Client: What surface does my antibody Fv cover on this MPN domain-containing protein from Pseudomonadota?

Target: MALFIGMMFLDNQHGLIAFEVLFHGTINQSAVYPREVIRTALKHNAADVTLSHNHPSGNTTPSADDRKMTDVLKQAFTLIDVRVLDHIVIGGGRTTSFADRGLL

Starting Fv: VH: EVQLVQSGAEVKKPGESLKISCKGSGYEVLDHPIGWVRQMPGKGLEWMGMILMLLDLKRYSPSFQGQVTISADKSITTAYLQWSSLKASDTAMYYCARLSSATMGFAFDPWGQGTLVTVSS VL: DIVMTQTPLSSPVTLGQPASISCRSSQSLVDSNGHNYLSWLQQRPGQPPRLLIYKGSNRFSGVPDRFSGSGAGTDFTLKISRVEAEDVGVYYCMQTIQLPYTFGGGTKVEIK

This is the structural model for those sequences.
């Protein structure tokens, strides 16, 4: 199953620096996304980040695993002075915002 | 049970080195930063810095940058605070504490029992 | 750095009477989602600190309902509705909106 993680990096004036798509998942892949996400943010010298990923099922309800990963990333970004603005779940032409759900 | 257990009290002389420990258990220790907090005798709490073991990311308070070293051994879920050359002014109680989740506003819980460090000639 | 100012420094209280502790920050502790990154800690004599209140007003698990937190932005209050003997100690506010994390100077609650 393929899972995409999209990342929008912003500067202090809310200007878009970059948009990156990180892929997750084959049957044998380890999930080392926190390290890669942090490395990418440092490469872009971002002030803020918005996270996104898809649910192939079309159900955009954040899972328990999604919430745990978001929390780990938010803690890590605090250590490098990057603010997580939101996490958007994408599926079936719809989106769900972590911030709107009080999960951020 | 979620716990942070610290190494025992230390009595040292100025100029000696010291490394104290904080072992986390009962939760995903690598996933939560462990912070170090100083409390000088009769004084308040001061955040010294913290480490996220999963990524070996650490941050120091500016007041403590260059004064101490924060490190960890992931294989035994243990964080360390160390001095290369102690001063009498390092006499204090040192706590470790777990940074909670973002949904708890990054409050610290739990706290270790504390390690009393006494530095005197 | 965000300066956290607590008042009073000492709060002697008659047993069974209320206590009120103020914490003021030099900058807003509210994030873009409206959450206040302010916690309250209790340190009983000879013990490590323990968490009482997180996000300004949420009582942590196991904390008696006589403790309540209120306020937002830069002004926060911890109230103890009826002080008991076990409530003696020093209370600290702490901000976690940005590094370095900072504490208030502490408020000593004692029975007179």
């Amino acid at each position: 199953m393929a899972l995409f993680i999209g990342m929008m990096f912003l500067d202090n004036q809310h200007g878009l620096i970059a948009f990156e798509v990180l892929f997750h998942g084959t049957i044998n892949q380890s999930a080392v996304y926190p390290r890669e996400v942090i490395r990418t943010a440092l490469k872009h010298n971002a002030a803020d980040v918005t996270l996104s990923h898809n649910h192939p099922s079309g159900n955009t309800t954040p899972s328990a695993d999604d919430r745990k990963m978001t929390d780990v990333l938010k803690q890590a970004f605090t250590l490098i002075d990057v603010r997580v603005l939101d996490h958007i779940v994408i599926g079936g032409g719809r989106t769900t915002s972590f911030a709107d759900r009080g999960l951020l | 049970e979620v716990q942070l257990v610290q190494s025992g009290a230390e009595v040292k002389k100025p100029g000696e080195s010291l490394k104290i420990s904080c072992k986390g258990s009962g939760y995903e220790v690598l996933d939560h930063p462990i912070g170090w907090v100083r409390q000088m005798p009769g004084k308040g709490l001061e955040w010294m810095g913290m480490i996220l073991m999963l990524l070996d990311l650490k941050r120091y308070s500016p007041s403590f940058q260059g004064q101490v070293t924060i490190s960890a051994d992931k294989s035994i879920t243990t964080a360390y605070l160390q001095w290369s050359s102690l001063k009498a002014s390092d006499t204090a109680m040192y706590y470790c504490a777990r940074l909670s989740s973002a949904t708890m506003g990054f409050a610290f819980d739990p706290w270790g029992q504390g390690t009393l460090v006494t530095v005197s000639s | 750095d965000i300066v956290m100012t607590q008042t009073p420094l000492s709060s002697p209280v008659t047993l069974g009477q209320p206590a009120s502790i103020s914490c003021r920050s030099s900058q807003s502790l509210v994030d873009s989602n409206g959450h206040n990154y302010l916690s309250w800690l209790q340190q009983r004599p000879g013990q490590p600190p323990r968490l009482l209140i997180y996000k300004g007003s949420n009582r942590f698990s196991g904390v008696p309902d006589r403790f309540s937190g209120s306020g937002a932005g830069t002004d926060f209050t911890l109230k103890i509705s009826r002080v008991e003997a076990e409530d003696v100690g020093v209370y600290y506010c702490m901000q976690t909106i940005q590094l370095p994390y900072t504490f208030g100077g502490g408020t000593k609650v004692e029975i007179k």

Consultant: Mainly a helical face, where hydrophobic V72, A76 and L79 lie among polar D71, K74, Q75 and T78. Binder residues carry H: for heavy or L: for light, numbered sequentially along each chain; target residues have no prefix. All structures and binding effects here come from computation, not measurement.

Client: What verdict would you give H:S100E in the first round?

Consultant: Neutral; predicted binding is flat. Serine and glutamate alike only graze Q75 from CDR-H3, though H:L54 gains contact with A31. The start remains our baseline, which changes only when a replacement improves on it.

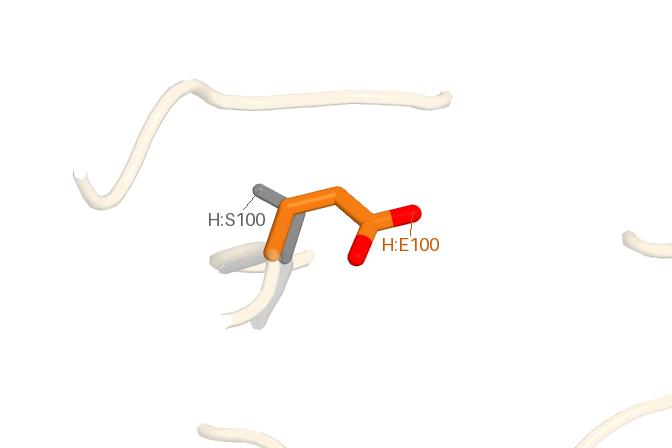
H:S100E has no target residue near enough to draw; close-ups show old side chains gray, new ones orange and target residues blue. These views use one predicted model apiece and draw its polar contacts as dashes; the description keeps to bonds found in a majority of the models.

Client: Up, down or flat: how do H:L52R, H:L54T and H:L99P together affect binding?

Consultant: Far down, by prediction. In the baseline, H:L52 rests against A76 and L79, while the other two leucines touch the target lightly. The variant has no reliable pose. A buried charge or a proline-constrained loop could be responsible.

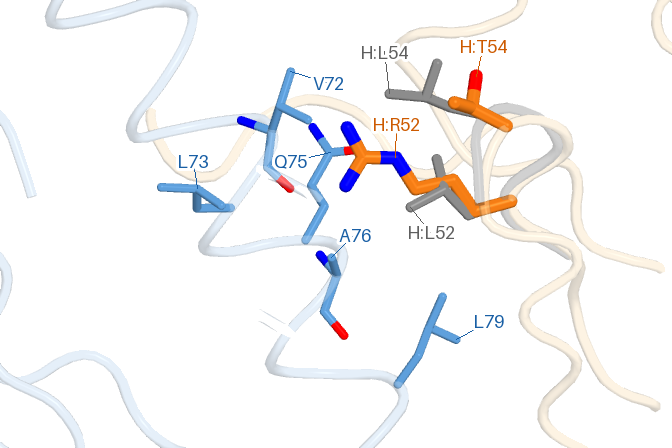
H:L52R and H:L54T are overlaid on the baseline pose near V72, A76 and L79.

Client: Will L:L99Q let the binder engage more strongly?

Consultant: No, it is predicted to bind much less strongly. This CDR-L3 leucine sits against T78, and glutamine leaves no dependable pose, suggesting that the spot needs a nonpolar side chain.

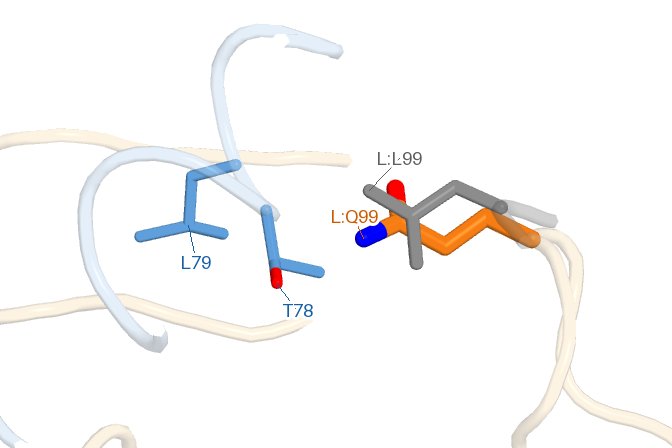
L:L99Q is shown with T78 and L79.

Client: What is your verdict on H:F106N with L:H35L and L:L99Y?

Consultant: Unfavourable; computed binding drops steeply. H:F106 normally lies against K74 and Q75, L:L99 meets T78, and L:H35 brushes L104. The variant cannot be placed confidently. Losing the phenylalanine ring may hurt, but these replacements cannot be judged separately.

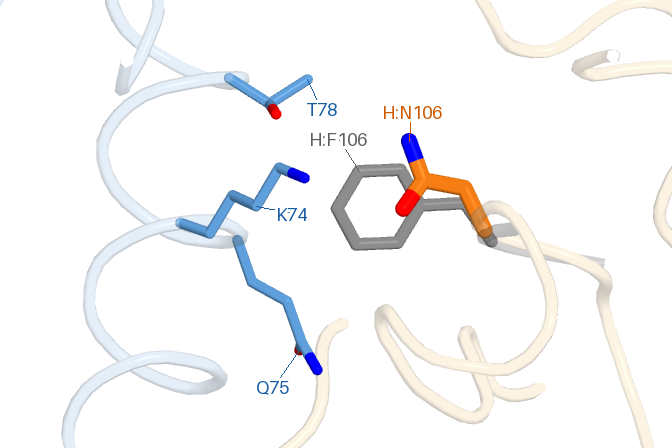
H:F106N is overlaid on the baseline pose beside K74, Q75 and T78.

Client: Does H:R59K send binding up, down or neither?

Consultant: Neither; the prediction is flat. This CDR-H2 arginine forms a salt bridge with D81, leans on L79 and hydrogen-bonds to its backbone. Lysine keeps only the salt bridge, so positive charge may be what counts.

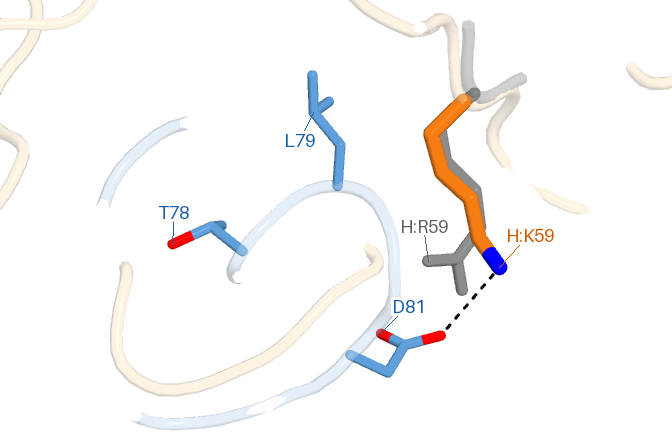
H:R59K appears with T78, L79 and D81.

Client: Will H:S101T strengthen engagement?

Consultant: No, modelled binding is weaker. This CDR-H3 serine only skims D71 and Q75, and threonine yields no trustworthy pose. Those light contacts do not explain the loss.

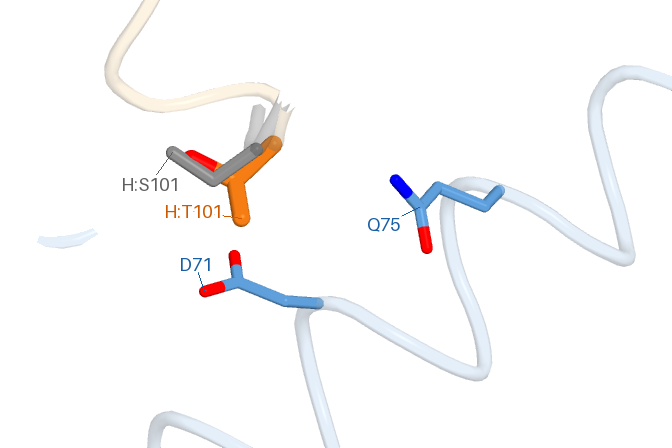
H:S101T is drawn beside D71 and Q75.

Client: How would you judge a round combining H:L55Q, H:L57V and L:L99S?

Consultant: Unfavourable; predicted binding falls sharply. In the baseline, H:L55 covers P34 and R35, H:L57 covers A76 and L79, and L:L99 meets T78. Smaller or more polar side chains plausibly erode this packing, though no reliable pose shows how.

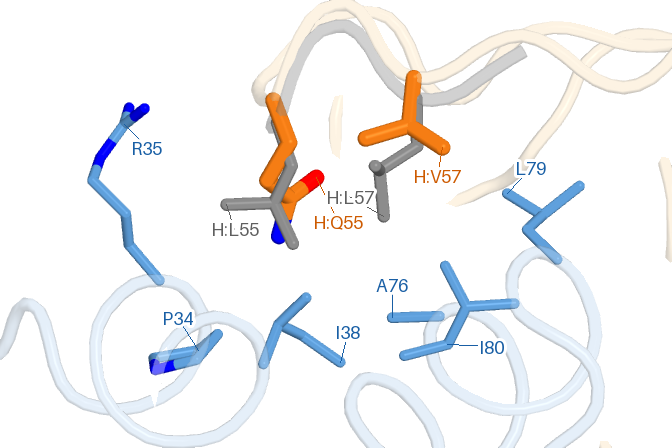
H:L55Q and H:L57V are overlaid on the baseline pose near P34, R35, A76 and L79.

Client: Up, down or flat for H:D31L?

Consultant: Far down, as computed. The CDR-H1 aspartate lies against V72. Leucine might seem a natural partner for valine, yet the variant has no convincing pose, and that contact does not explain why.

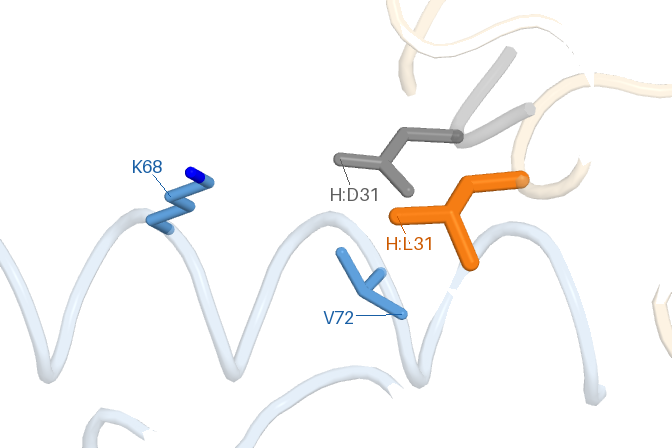
H:D31L is shown with K68 and V72.

Client: Will H:E28D, H:L30G and L:Y101W together make it bind more strongly?

Consultant: Yes, more strongly in the prediction, so this becomes the baseline. In CDR-H1, H:D28 forms a salt bridge with K68, which glutamate only grazes; position H:30 has no lasting contact either way. L:W101, like the tyrosine, just brushes T78. Elsewhere, H:L54 gains a backbone hydrogen bond to R35, H:F106 reaches T78, and L:L99 reaches L79. The interface may settle more snugly, but no single replacement can take the credit.

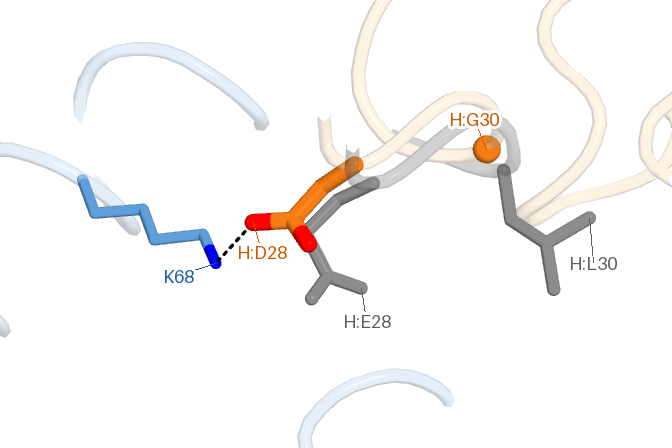
H:E28D and H:L30G appear with K68.

Client: What verdict does H:P33S get?

Consultant: Favourable; predicted binding goes up, and the replacement joins the baseline. Proline in CDR-H1 merely rests on Q75, whereas serine hydrogen-bonds to it through both backbone and side chain. H:D31 adds a backbone hydrogen bond to Q75, H:L99 packs against it, and H:L54 meets V72. Satisfying the Q75 amide seems to outweigh the contacts that CDR-H2 loses with R35 and I80.

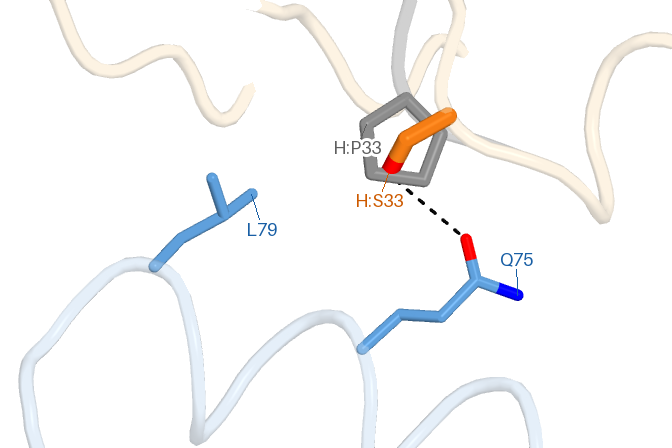
H:P33S is drawn with Q75 and L79.

Client: Which way does H:A102E move binding, if at all?

Consultant: Down, in the model. The CDR-H3 alanine nestles against K74 while its backbone hydrogen-bonds to D71. Glutamate holds neither contact, perhaps because it is too long or repelled by D71. Despite some gains elsewhere, H:T103 also loses L103, H:F106 loses K74, and H:D31 loses its bond to Q75.

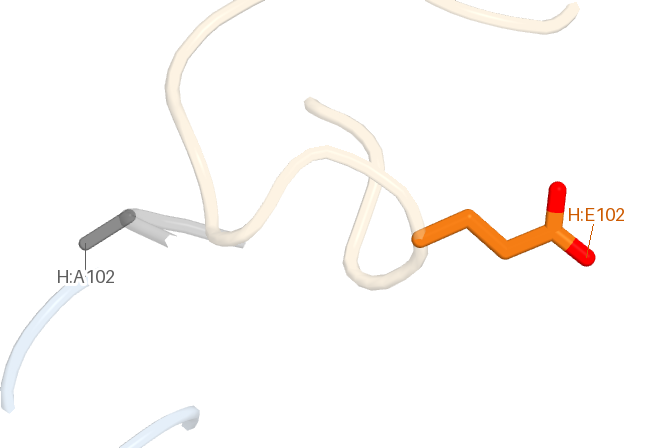
H:A102E is shown with the old binder overlaid on the new pose and no target residue near enough to draw.

Client: Will H:L55E, H:L99S and H:F106A together tighten binding?

Consultant: No, it is expected to be far weaker. H:L55 normally covers A31 and P34, H:L99 meets Q75, and H:F106 spans K74 and Q75. No dependable pose emerges, plausibly because so much hydrophobic surface disappears at once.

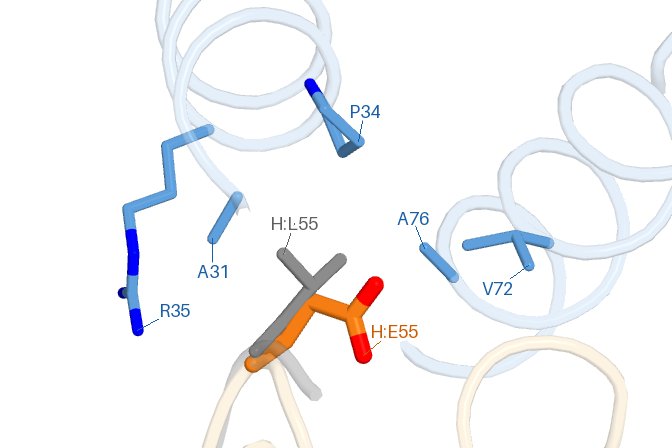
H:L55E is overlaid on the baseline pose near A31, P34 and R35.

Client: Your verdict on H:D31N?

Consultant: Neutral; computed binding is about level. Asparagine keeps the V72 contact and the backbone bond to Q75. Both H:31 and H:D28 lose their salt bridges to K68, while H:L54 regains its bond to R35. Charge therefore seems dispensable here, and the earlier loss with leucine may reflect shape or polarity.

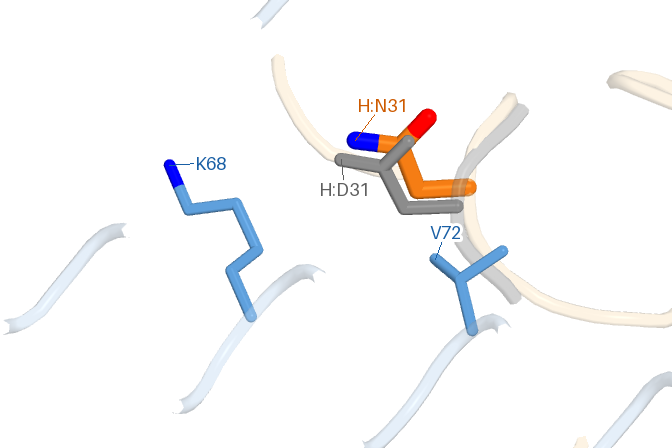
H:D31N appears beside K68 and V72.

Client: Up, down or flat with H:R59T?

Consultant: Far down, by prediction. Threonine touches L79 but loses both the hydrogen bond to its backbone and the D81 salt bridge, and L:L99 slips off T78. Since lysine is tolerated, a long, positive side chain reaching D81 looks important.

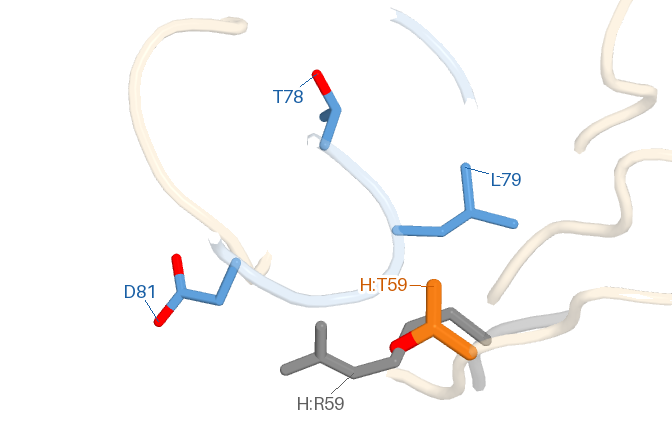
H:R59T is shown with T78, L79 and D81.

Client: Will H:L55I engage the target more strongly?

Consultant: No, about as strongly, as modelled. Isoleucine preserves the packing against A31 and P34 and the backbone bond to R35, and adds packing against R35. Either branched hydrophobic residue appears to fit.

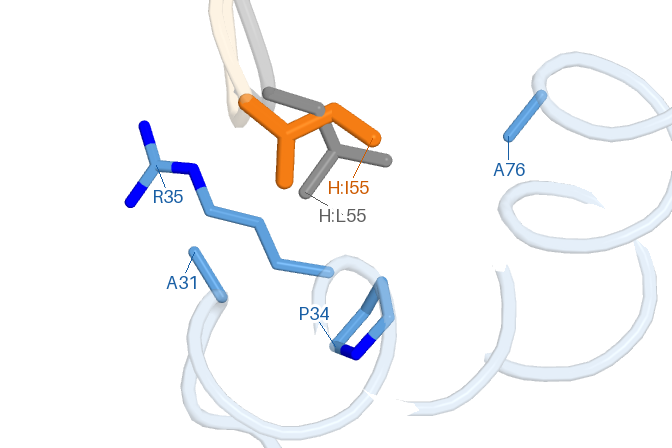
H:L55I is drawn with A31, P34, R35 and A76.

Client: How do you rate H:A102S?

Consultant: Neutral; predicted binding is flat. Serine keeps alanine's contacts and adds a hydrogen bond to D71, which may only repay the cost of taking its hydroxyl out of water.

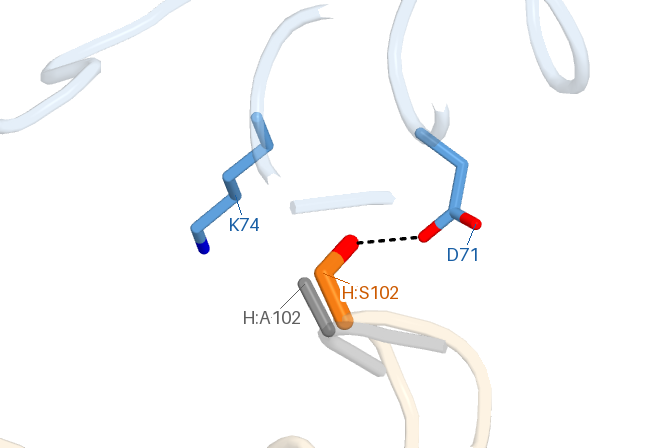
H:A102S appears with D71 and K74.

Client: Is binding up, down or flat with L:H35N?

Consultant: Flat, as computed. Histidine and asparagine both just brush L104 from CDR-L1, so there is probably little to gain or lose between them.

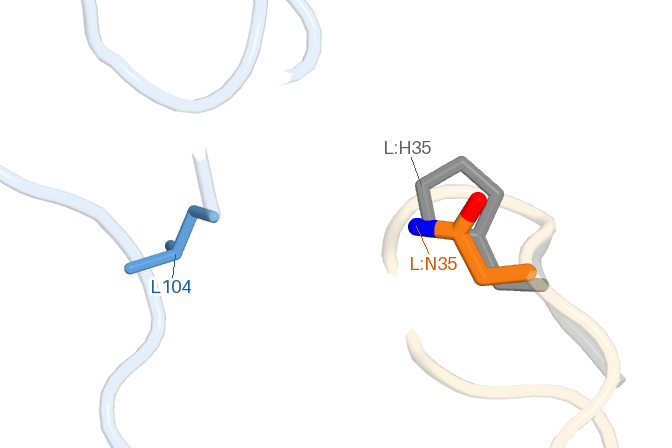
L:H35N is shown beside L104.

Client: Which design comes out best overall?

Consultant: The one carrying H:E28D, H:L30G, H:P33S and L:Y101W. It is predicted to bind far better than the start, with a confidently modelled interface.

Final Fv: VH: EVQLVQSGAEVKKPGESLKISCKGSGYDVGDHSIGWVRQMPGKGLEWMGMILMLLDLKRYSPSFQGQVTISADKSITTAYLQWSSLKASDTAMYYCARLSSATMGFAFDPWGQGTLVTVSS VL: DIVMTQTPLSSPVTLGQPASISCRSSQSLVDSNGHNYLSWLQQRPGQPPRLLIYKGSNRFSGVPDRFSGSGAGTDFTLKISRVEAEDVGVYYCMQTIQLPWTFGGGTKVEIK

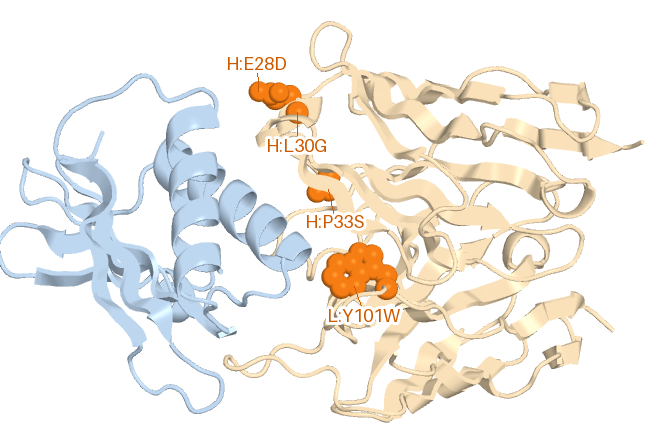
The final complex shows the target in pale blue and the binder in pale orange, with side chains that differ from the start as orange spheres.

Client: What does this target want from a binder?

Consultant: The predictions favour hydrogen bonds to Q75, supplied by a small polar residue at H:33 and the backbone of H:31, with hydrophobic packing around them. H:M50, H:L52, H:L54 and H:L57 cover the face from V72 to L79, while leucine or isoleucine at H:55 covers A31 and P34. H:L99 and H:F106 flank Q75, and L:L99 and L:W101 meet T78. Most evidence for that packing comes from combined replacements, though L:L99 is sensitive by itself.

They also favour arginine or lysine at H:59 for D81, alanine or serine at H:102 beside D71, aspartate or asparagine at H:31, and serine at H:101. H:D28, H:G30 and L:W101 are best kept together. They argue against threonine at H:59 or H:101, glutamate at H:102, leucine at H:31, and trading the hydrophobic contacts for polar or charged side chains.